Student: The target is UDP-glucose 4-epimerase, with the sequence: MGGAGAGPGTGGQDGATAVARVDVTPEAAAVIRQLRATHGPLMFHQSGGCCDGSAPMCYPVGDFRVGQRDVFLGEVEGCPVYIGGAQFEYWQHTHLTLDVVKGRGAGFSLESPLGVRFLTRSRVFTDEEYERVKNAPPPRRGPPE

The starting minibinder is: GIEELYAGLDAEEQKDFAREAIGAIVLANPSPADAIAEILELFERLQGRLAEVMREAMEEKGNDPHDLVYAVFKELYRQAEEQ

This is the structural model for those sequences.
Amino acid sequence: MGGAGAGPGTGGQDGATAVARVDVTPEAAAVIRQLRATHGPLMFHQSGGCCDGSAPMCYPVGDFRVGQRDVFLGEVEGCPVYIGGAQFEYWQHTHLTLDVVKGRGAGFSLESPLGVRFLTRSRVFTDEEYERVKNAPPPRRGPPE
Amino acid sequence: GIEELYAGLDAEEQKDFAREAIGAIVLANPSPADAIAEILELFERLQGRLAEVMREAMEEKGNDPHDLVYAVFKELYRQAEEQ
């Protein structure tokens, strides 16, 4: 359950639906459920790669400290998704879909031993979506209180 | 040069490159006007179409950097779909 800030998912929030910033493919959702069965509650942090590319890093809740400048993008499969504040400045016009492919995940990311790698597929918001997100309150930063 | 490096990137790499370059320019330039000027100059060198869509957005919507970056990324994603 989620949404920007802490509301319920899209169906439970009210009659006006916020534009979702993140989603997940069925394949990635299945991997998330498998990892949750082994590791308990999960979260994602979209890593800002230093050299090229960034990856959605999957951690057990509690193992990654969400910083005060991290931005809460929403939930996928019950997992909160964050991105760094500096990255958000040039990602905020972009809708992110969490997917999974064959390969090795990034260093500390939980999926790596399964022989798969989470990745983020992106699209820009449509003009209608962009106007709605631009006019909405910004996503909250930091961990929930 | 940087033009040849960029032209050799695939579509996903080009989007990543643009994202990182814009981020670096914004961090280096606290003034939005200076950041916009430097981003335009970059895209004139990399691919004039990107600079063109940015200038069109400036005429239509004004100089909000987020609107201008949005216009650039719409064009980058459009080009990626054509590949």

Tutor: Every structure and every effect on binding discussed here is predicted by computation, not measured.

Student: What happens on mutating the binder's tyrosine 70 to isoleucine?

Tutor: The variant scores below the starting design, which remains the incumbent, the best so far. Tyr70, in helix 5, rests against the target's His93 and Tyr130 and hydrogen-bonds to the Asp127 side chain and the backbone of Phe125, Thr126 and Asp127. Isoleucine has neither ring nor hydroxyl, a likely reason, though the variant cannot be placed reliably on the target.

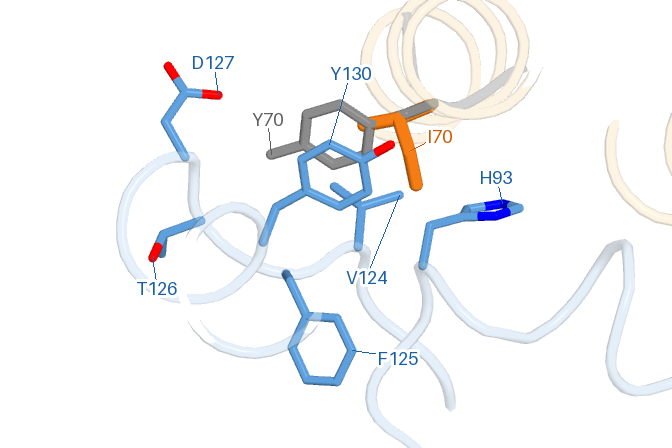
Tyrosine 70 to isoleucine, overlaid on the earlier pose, with the old side chain gray, the new one orange, and target residues including His93, Asp127 and Tyr130 blue. Throughout, dashed lines are the polar contacts of just the one model drawn; the text follows the consensus of the predictions, so the two can differ.

Student: What about glutamate 20 to aspartate?

Tutor: This mutation is predicted to impair binding. Glu20, in binder helix 2, only grazes the target's Gly49. Aspartate keeps the charge on a shorter arm, but its pose is uncertain, and so faint a contact does not explain the loss.

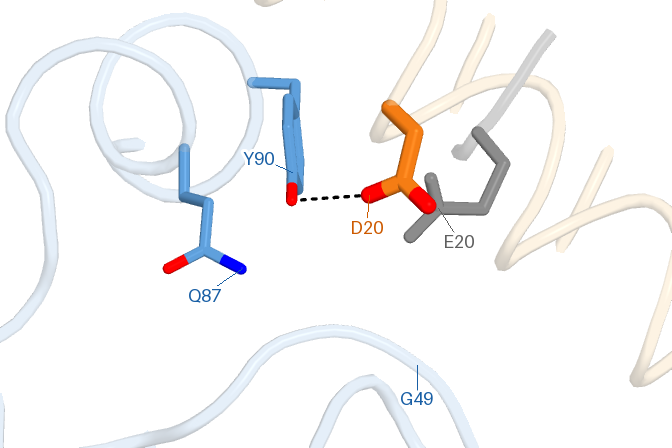
Glutamate 20 to aspartate, with the target's Gly49, Gln87 and Tyr90.

Student: And tyrosine 70 to phenylalanine?

Tutor: It scores below the incumbent. No dependable pose emerges, but only the hydroxyl is removed, which suggests that the hydrogen bonds to the target's Phe125 to Asp127 stretch matter.

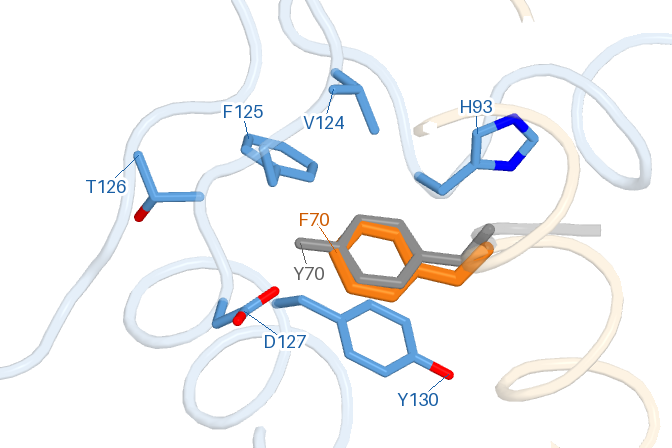
Tyrosine 70 to phenylalanine, with the target's Phe125, Thr126, Asp127 and Tyr130.

Student: How does lysine 74 to tryptophan fare?

Tutor: It is predicted to impair binding. Lys74, in binder helix 5, lies against the target's Val124 and forms a salt bridge with Asp127. A bulky, neutral ring cannot keep that charge pairing, although where it would sit is unclear.

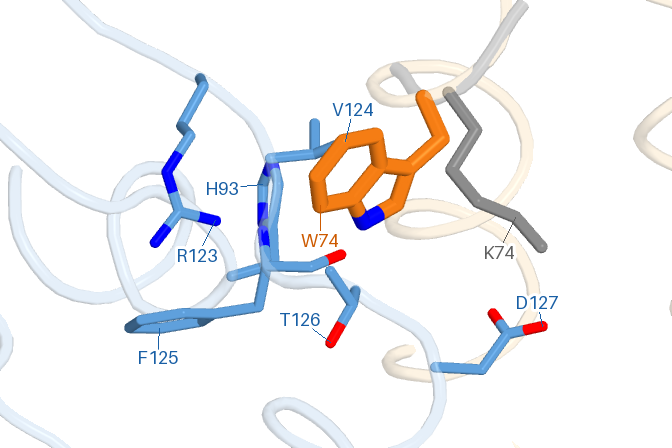
Lysine 74 to tryptophan, overlaid on the earlier pose, with the target's Arg123, Val124 and Asp127.

Student: And lysine 74 to phenylalanine?

Tutor: That also scores below the incumbent, with no trustworthy pose. Phenylalanine could in principle cover the target's Val124, so both results hint that hydrophobic surface does not replace a positive charge beside Asp127.

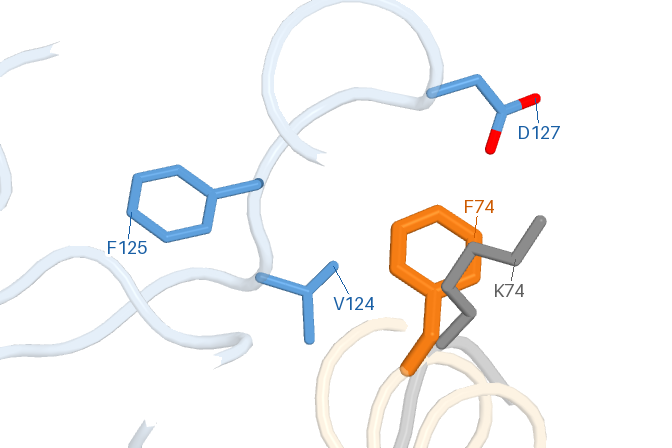
Lysine 74 to phenylalanine, overlaid on the earlier pose, with the target's Val124, Phe125 and Asp127.

Student: What does tyrosine 70 to threonine do?

Tutor: The mutation is predicted to impair binding. The bound arrangement is unresolved, but threonine's hydroxyl sits close to the main chain, probably unable to reach the target backbone as tyrosine's does.

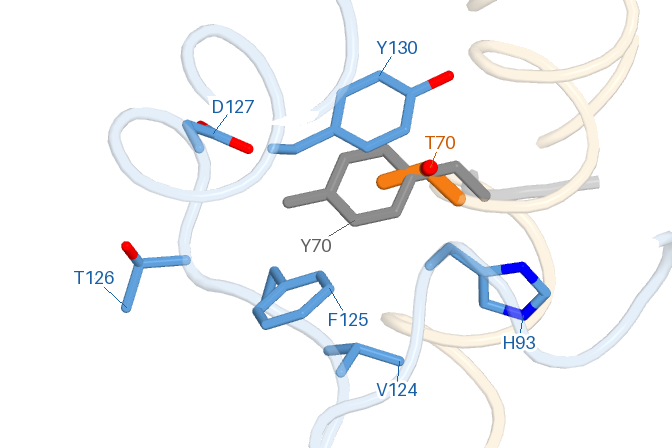
Tyrosine 70 to threonine, overlaid on the earlier pose, with the target's His93, Asp127 and Tyr130.

Student: What about aspartate 64 to tyrosine?

Tutor: This variant scores below the incumbent. Asp64, in the binder loop before helix 5, just brushes the target's Lys134. Losing a negative charge there may cost some attraction, but there is no reliable pose to confirm it.

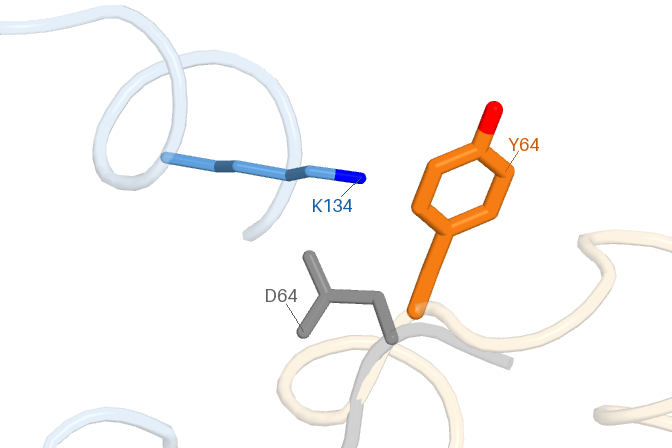
Aspartate 64 to tyrosine, overlaid on the earlier pose, with the target's Lys134.

Student: How about glutamate 20 to methionine?

Tutor: It scores far above the starting design and becomes the incumbent. Where glutamate hardly met the target's Gly49, Met20 packs against Cys50. A flexible, nonpolar side chain plausibly suits this cysteine-bearing loop better than either acid.

Elsewhere, binder Asp16 now meets target Cys51, and binder Arg19 hydrogen-bonds to the backbone of target Tyr90. Less favorably, binder Glu12 approaches the like-charged target Asp52, and binder Phe73 loses its packing against target His93.

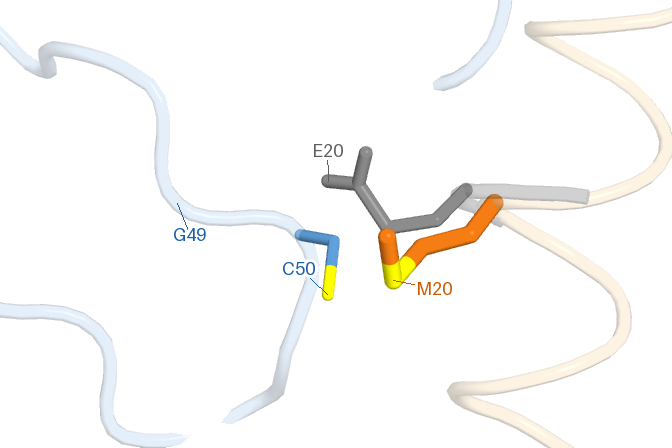
Glutamate 20 to methionine, with the target's Gly49 and Cys50.

Student: With Met20 in the binder, what does tyrosine 70 to alanine do?

Tutor: It is predicted to impair binding severely. A methyl group can supply neither the ring's packing nor the hydroxyl's hydrogen bonds, which probably explains why no convincing pose remains.

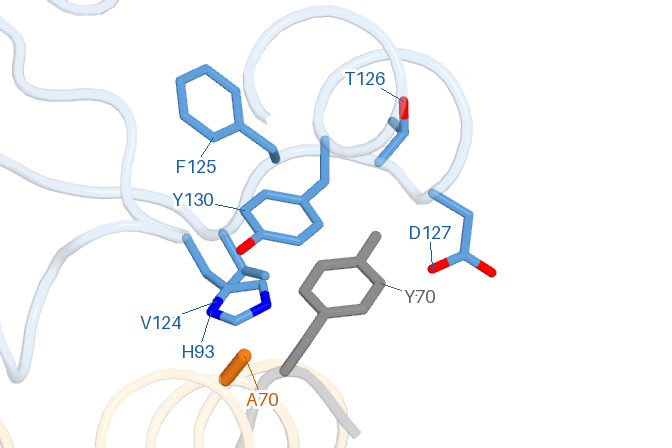
Tyrosine 70 to alanine, with the target's His93, Asp127 and Tyr130.

Student: And aspartate 64 to serine?

Tutor: The variant scores below the incumbent. Ser64 makes no lasting target contact. Binder Arg19 and His66 lose backbone hydrogen bonds with target Tyr90 and His93 respectively, although binder Phe73 regains its packing on His93. With both a large and a small neutral replacement losing, aspartate's charge may be what counts.

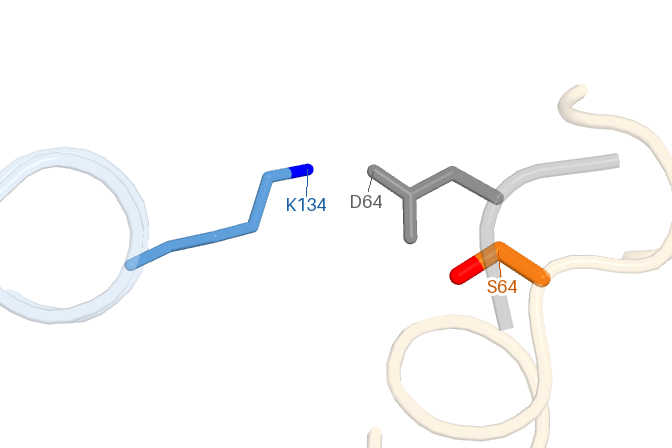
Aspartate 64 to serine, with the target's Lys134.

Student: What happens with phenylalanine 73 to tyrosine?

Tutor: It is predicted to improve binding and joins Met20 in the incumbent. Phe73, in helix 5, only skims the target's Tyr90 and Val124. Tyr73 packs against the target's Tyr90, His93 and Thr94 and hydrogen-bonds to the Tyr90 backbone, so the hydroxyl seems to anchor the ring. Binder Arg19 meanwhile trades its contacts with target Tyr90 and Trp91 for a salt bridge with Asp52.

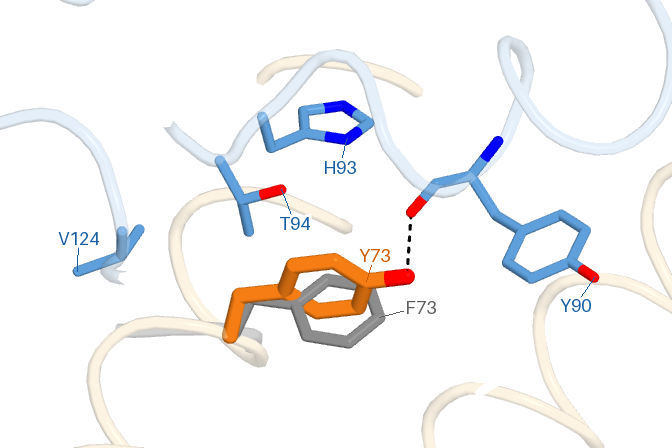
Phenylalanine 73 to tyrosine, with the target's Tyr90, His93, Thr94 and Val124.

Student: And valine 69 to isoleucine?

Tutor: This scores above the incumbent and is carried forward. Both side chains, in binder helix 5, lean on the target's His93. The extra carbon may fill the space more snugly, though the contact partner is unchanged.

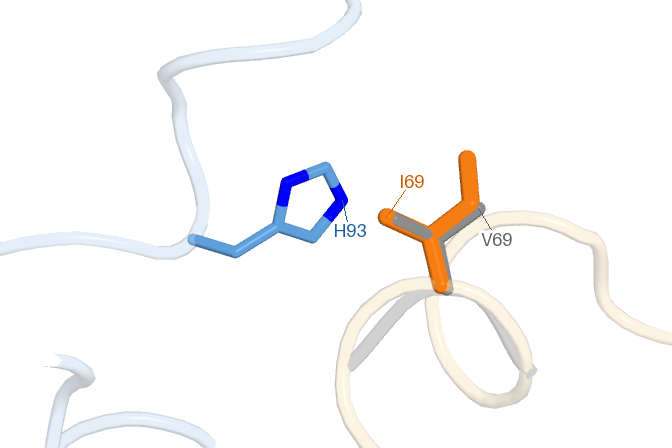
Valine 69 to isoleucine, with the target's His93.

Student: What about histidine 66 to leucine?

Tutor: It scores about level with the incumbent, so histidine stays. His66, early in binder helix 5, touches the target's Gln92, hydrogen-bonds to His93 and has a backbone hydrogen bond with Tyr130. Leucine packs against those residues and Lys134, with backbone hydrogen bonds to His93 and Tyr130. Broader packing may offset the loss of the polar side chain.

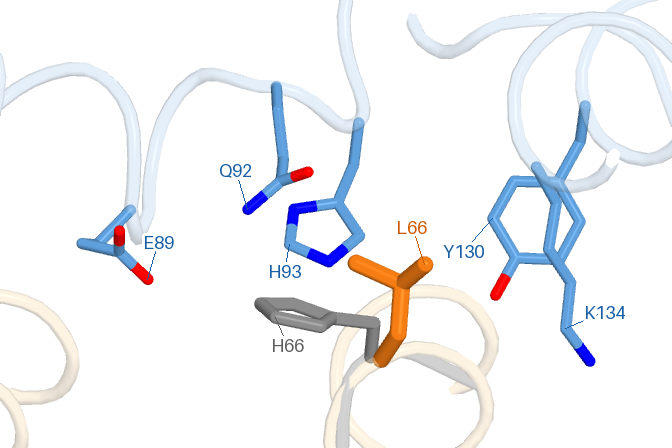
Histidine 66 to leucine, with the target's Gln92, His93, Tyr130 and Lys134.

Student: How does tyrosine 77 to threonine fare?

Tutor: It scores far below the incumbent. Tyr77, farther along binder helix 5, lies across the target's strand residues Thr94, Ser122 and Arg123 and hydrogen-bonds to Ser122. Threonine is probably too short to span that surface, and the variant's placement is uncertain.

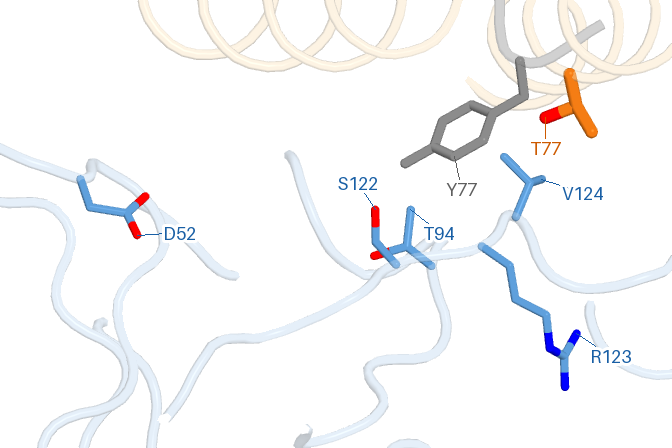
Tyrosine 77 to threonine, with the target's Thr94, Ser122, Arg123 and Val124.

Student: And proline 65 to leucine?

Tutor: The mutation is predicted to improve binding, and the incumbent takes it on. Neither residue, at the start of binder helix 5, touches the target consistently, so contacts do not explain the gain. An effect on the binder's own fold is possible.

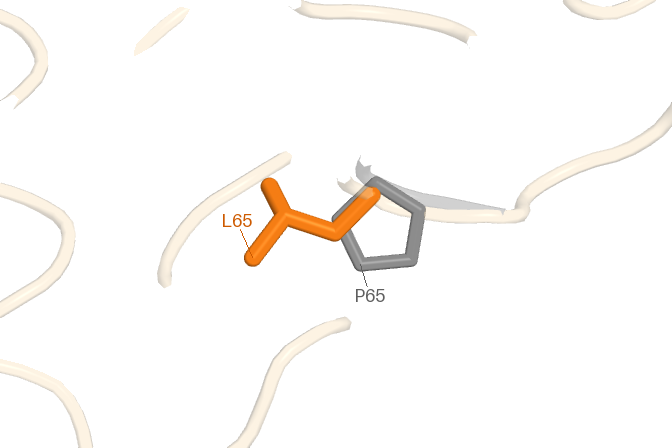
Proline 65 to leucine, with no target residue near enough to be drawn.

Student: What does tyrosine 70 to leucine do?

Tutor: That variant scores far below the incumbent. Leu70 still meets the target's Val124 and Tyr130, but loses the packing on His93 and Phe125 and all of tyrosine's hydrogen bonds. Binder His66 also lets go of target Gln92 and its bond with Tyr130, and binder Arg19 leaves target Ser122. New hydrogen bonds from binder Asp16 and Arg19 to the target's cysteine-bearing loop apparently cannot compensate.

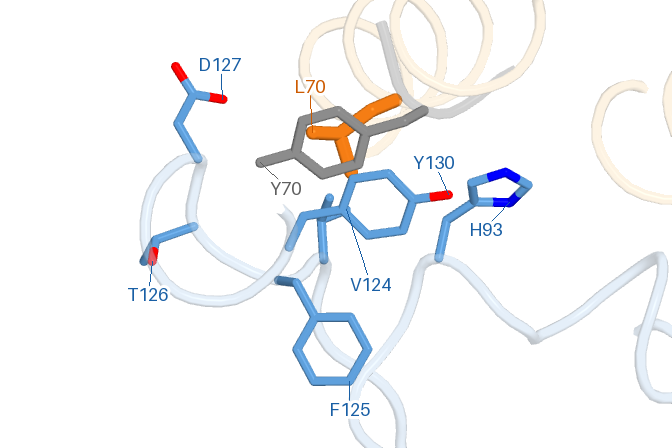
Tyrosine 70 to leucine, with the target's His93, Val124, Phe125 and Tyr130.

Student: And tyrosine 70 to asparagine?

Tutor: It is predicted to impair binding greatly. Asn70 touches only the target's Tyr130; though polar, it seems too short to reach tyrosine's hydrogen-bond partners. Binder Arg19 gains contact with target Trp91, but binder Lys15 loses its salt bridge with target Asp52, and binder His66 its packing on target Gln92.

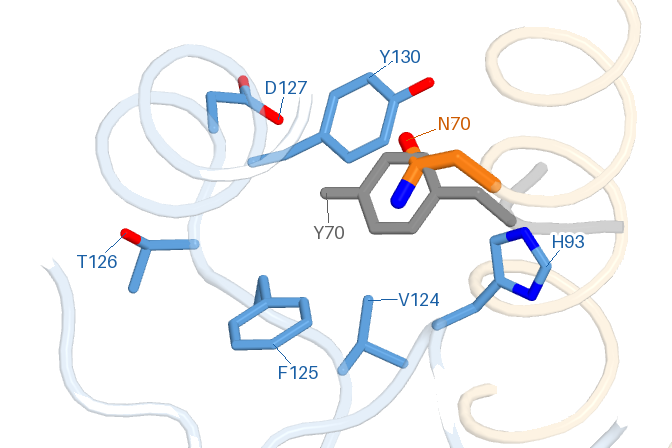
Tyrosine 70 to asparagine, with the target's His93, Phe125, Asp127 and Tyr130.

Student: Which design is best overall?

Tutor: The one combining glutamate 20 to methionine, phenylalanine 73 to tyrosine, valine 69 to isoleucine and proline 65 to leucine. It scores far above the start, and its interface is predicted with confidence.

Its sequence is: GIEELYAGLDAEEQKDFARMAIGAIVLANPSPADAIAEILELFERLQGRLAEVMREAMEEKGNDLHDLIYAVYKELYRQAEEQ

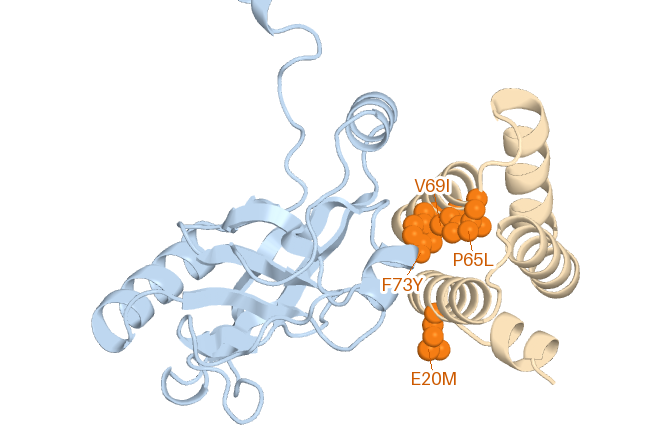
The whole final complex, with the target pale blue, the binder pale orange, and side chains that differ from the start as orange spheres.

Student: So what does this target want from a binder?

Tutor: The predictions favor a row of tyrosines on binder helix 5, each combining ring packing with hydrogen bonding: Tyr70 toward the target's Phe125 to Asp127 stretch, Tyr73 toward its Tyr90 backbone, and Tyr77 toward its Ser122. They also favor nonpolar side chains, above all Met20 against target Cys50, then Ile69 against target His93, and Leu65 for less clear reasons. Opposite charges appear useful, with binder Lys74 beside target Asp127 and, more tentatively, binder Asp64 near target Lys134. Binder position 66 accepts histidine or leucine.

In the binder, the predictions argue against an acid at 20, tryptophan or phenylalanine at 74, tyrosine or serine at 64, and shortening 77 to threonine. Every replacement tried for Tyr70 scores below it, even phenylalanine.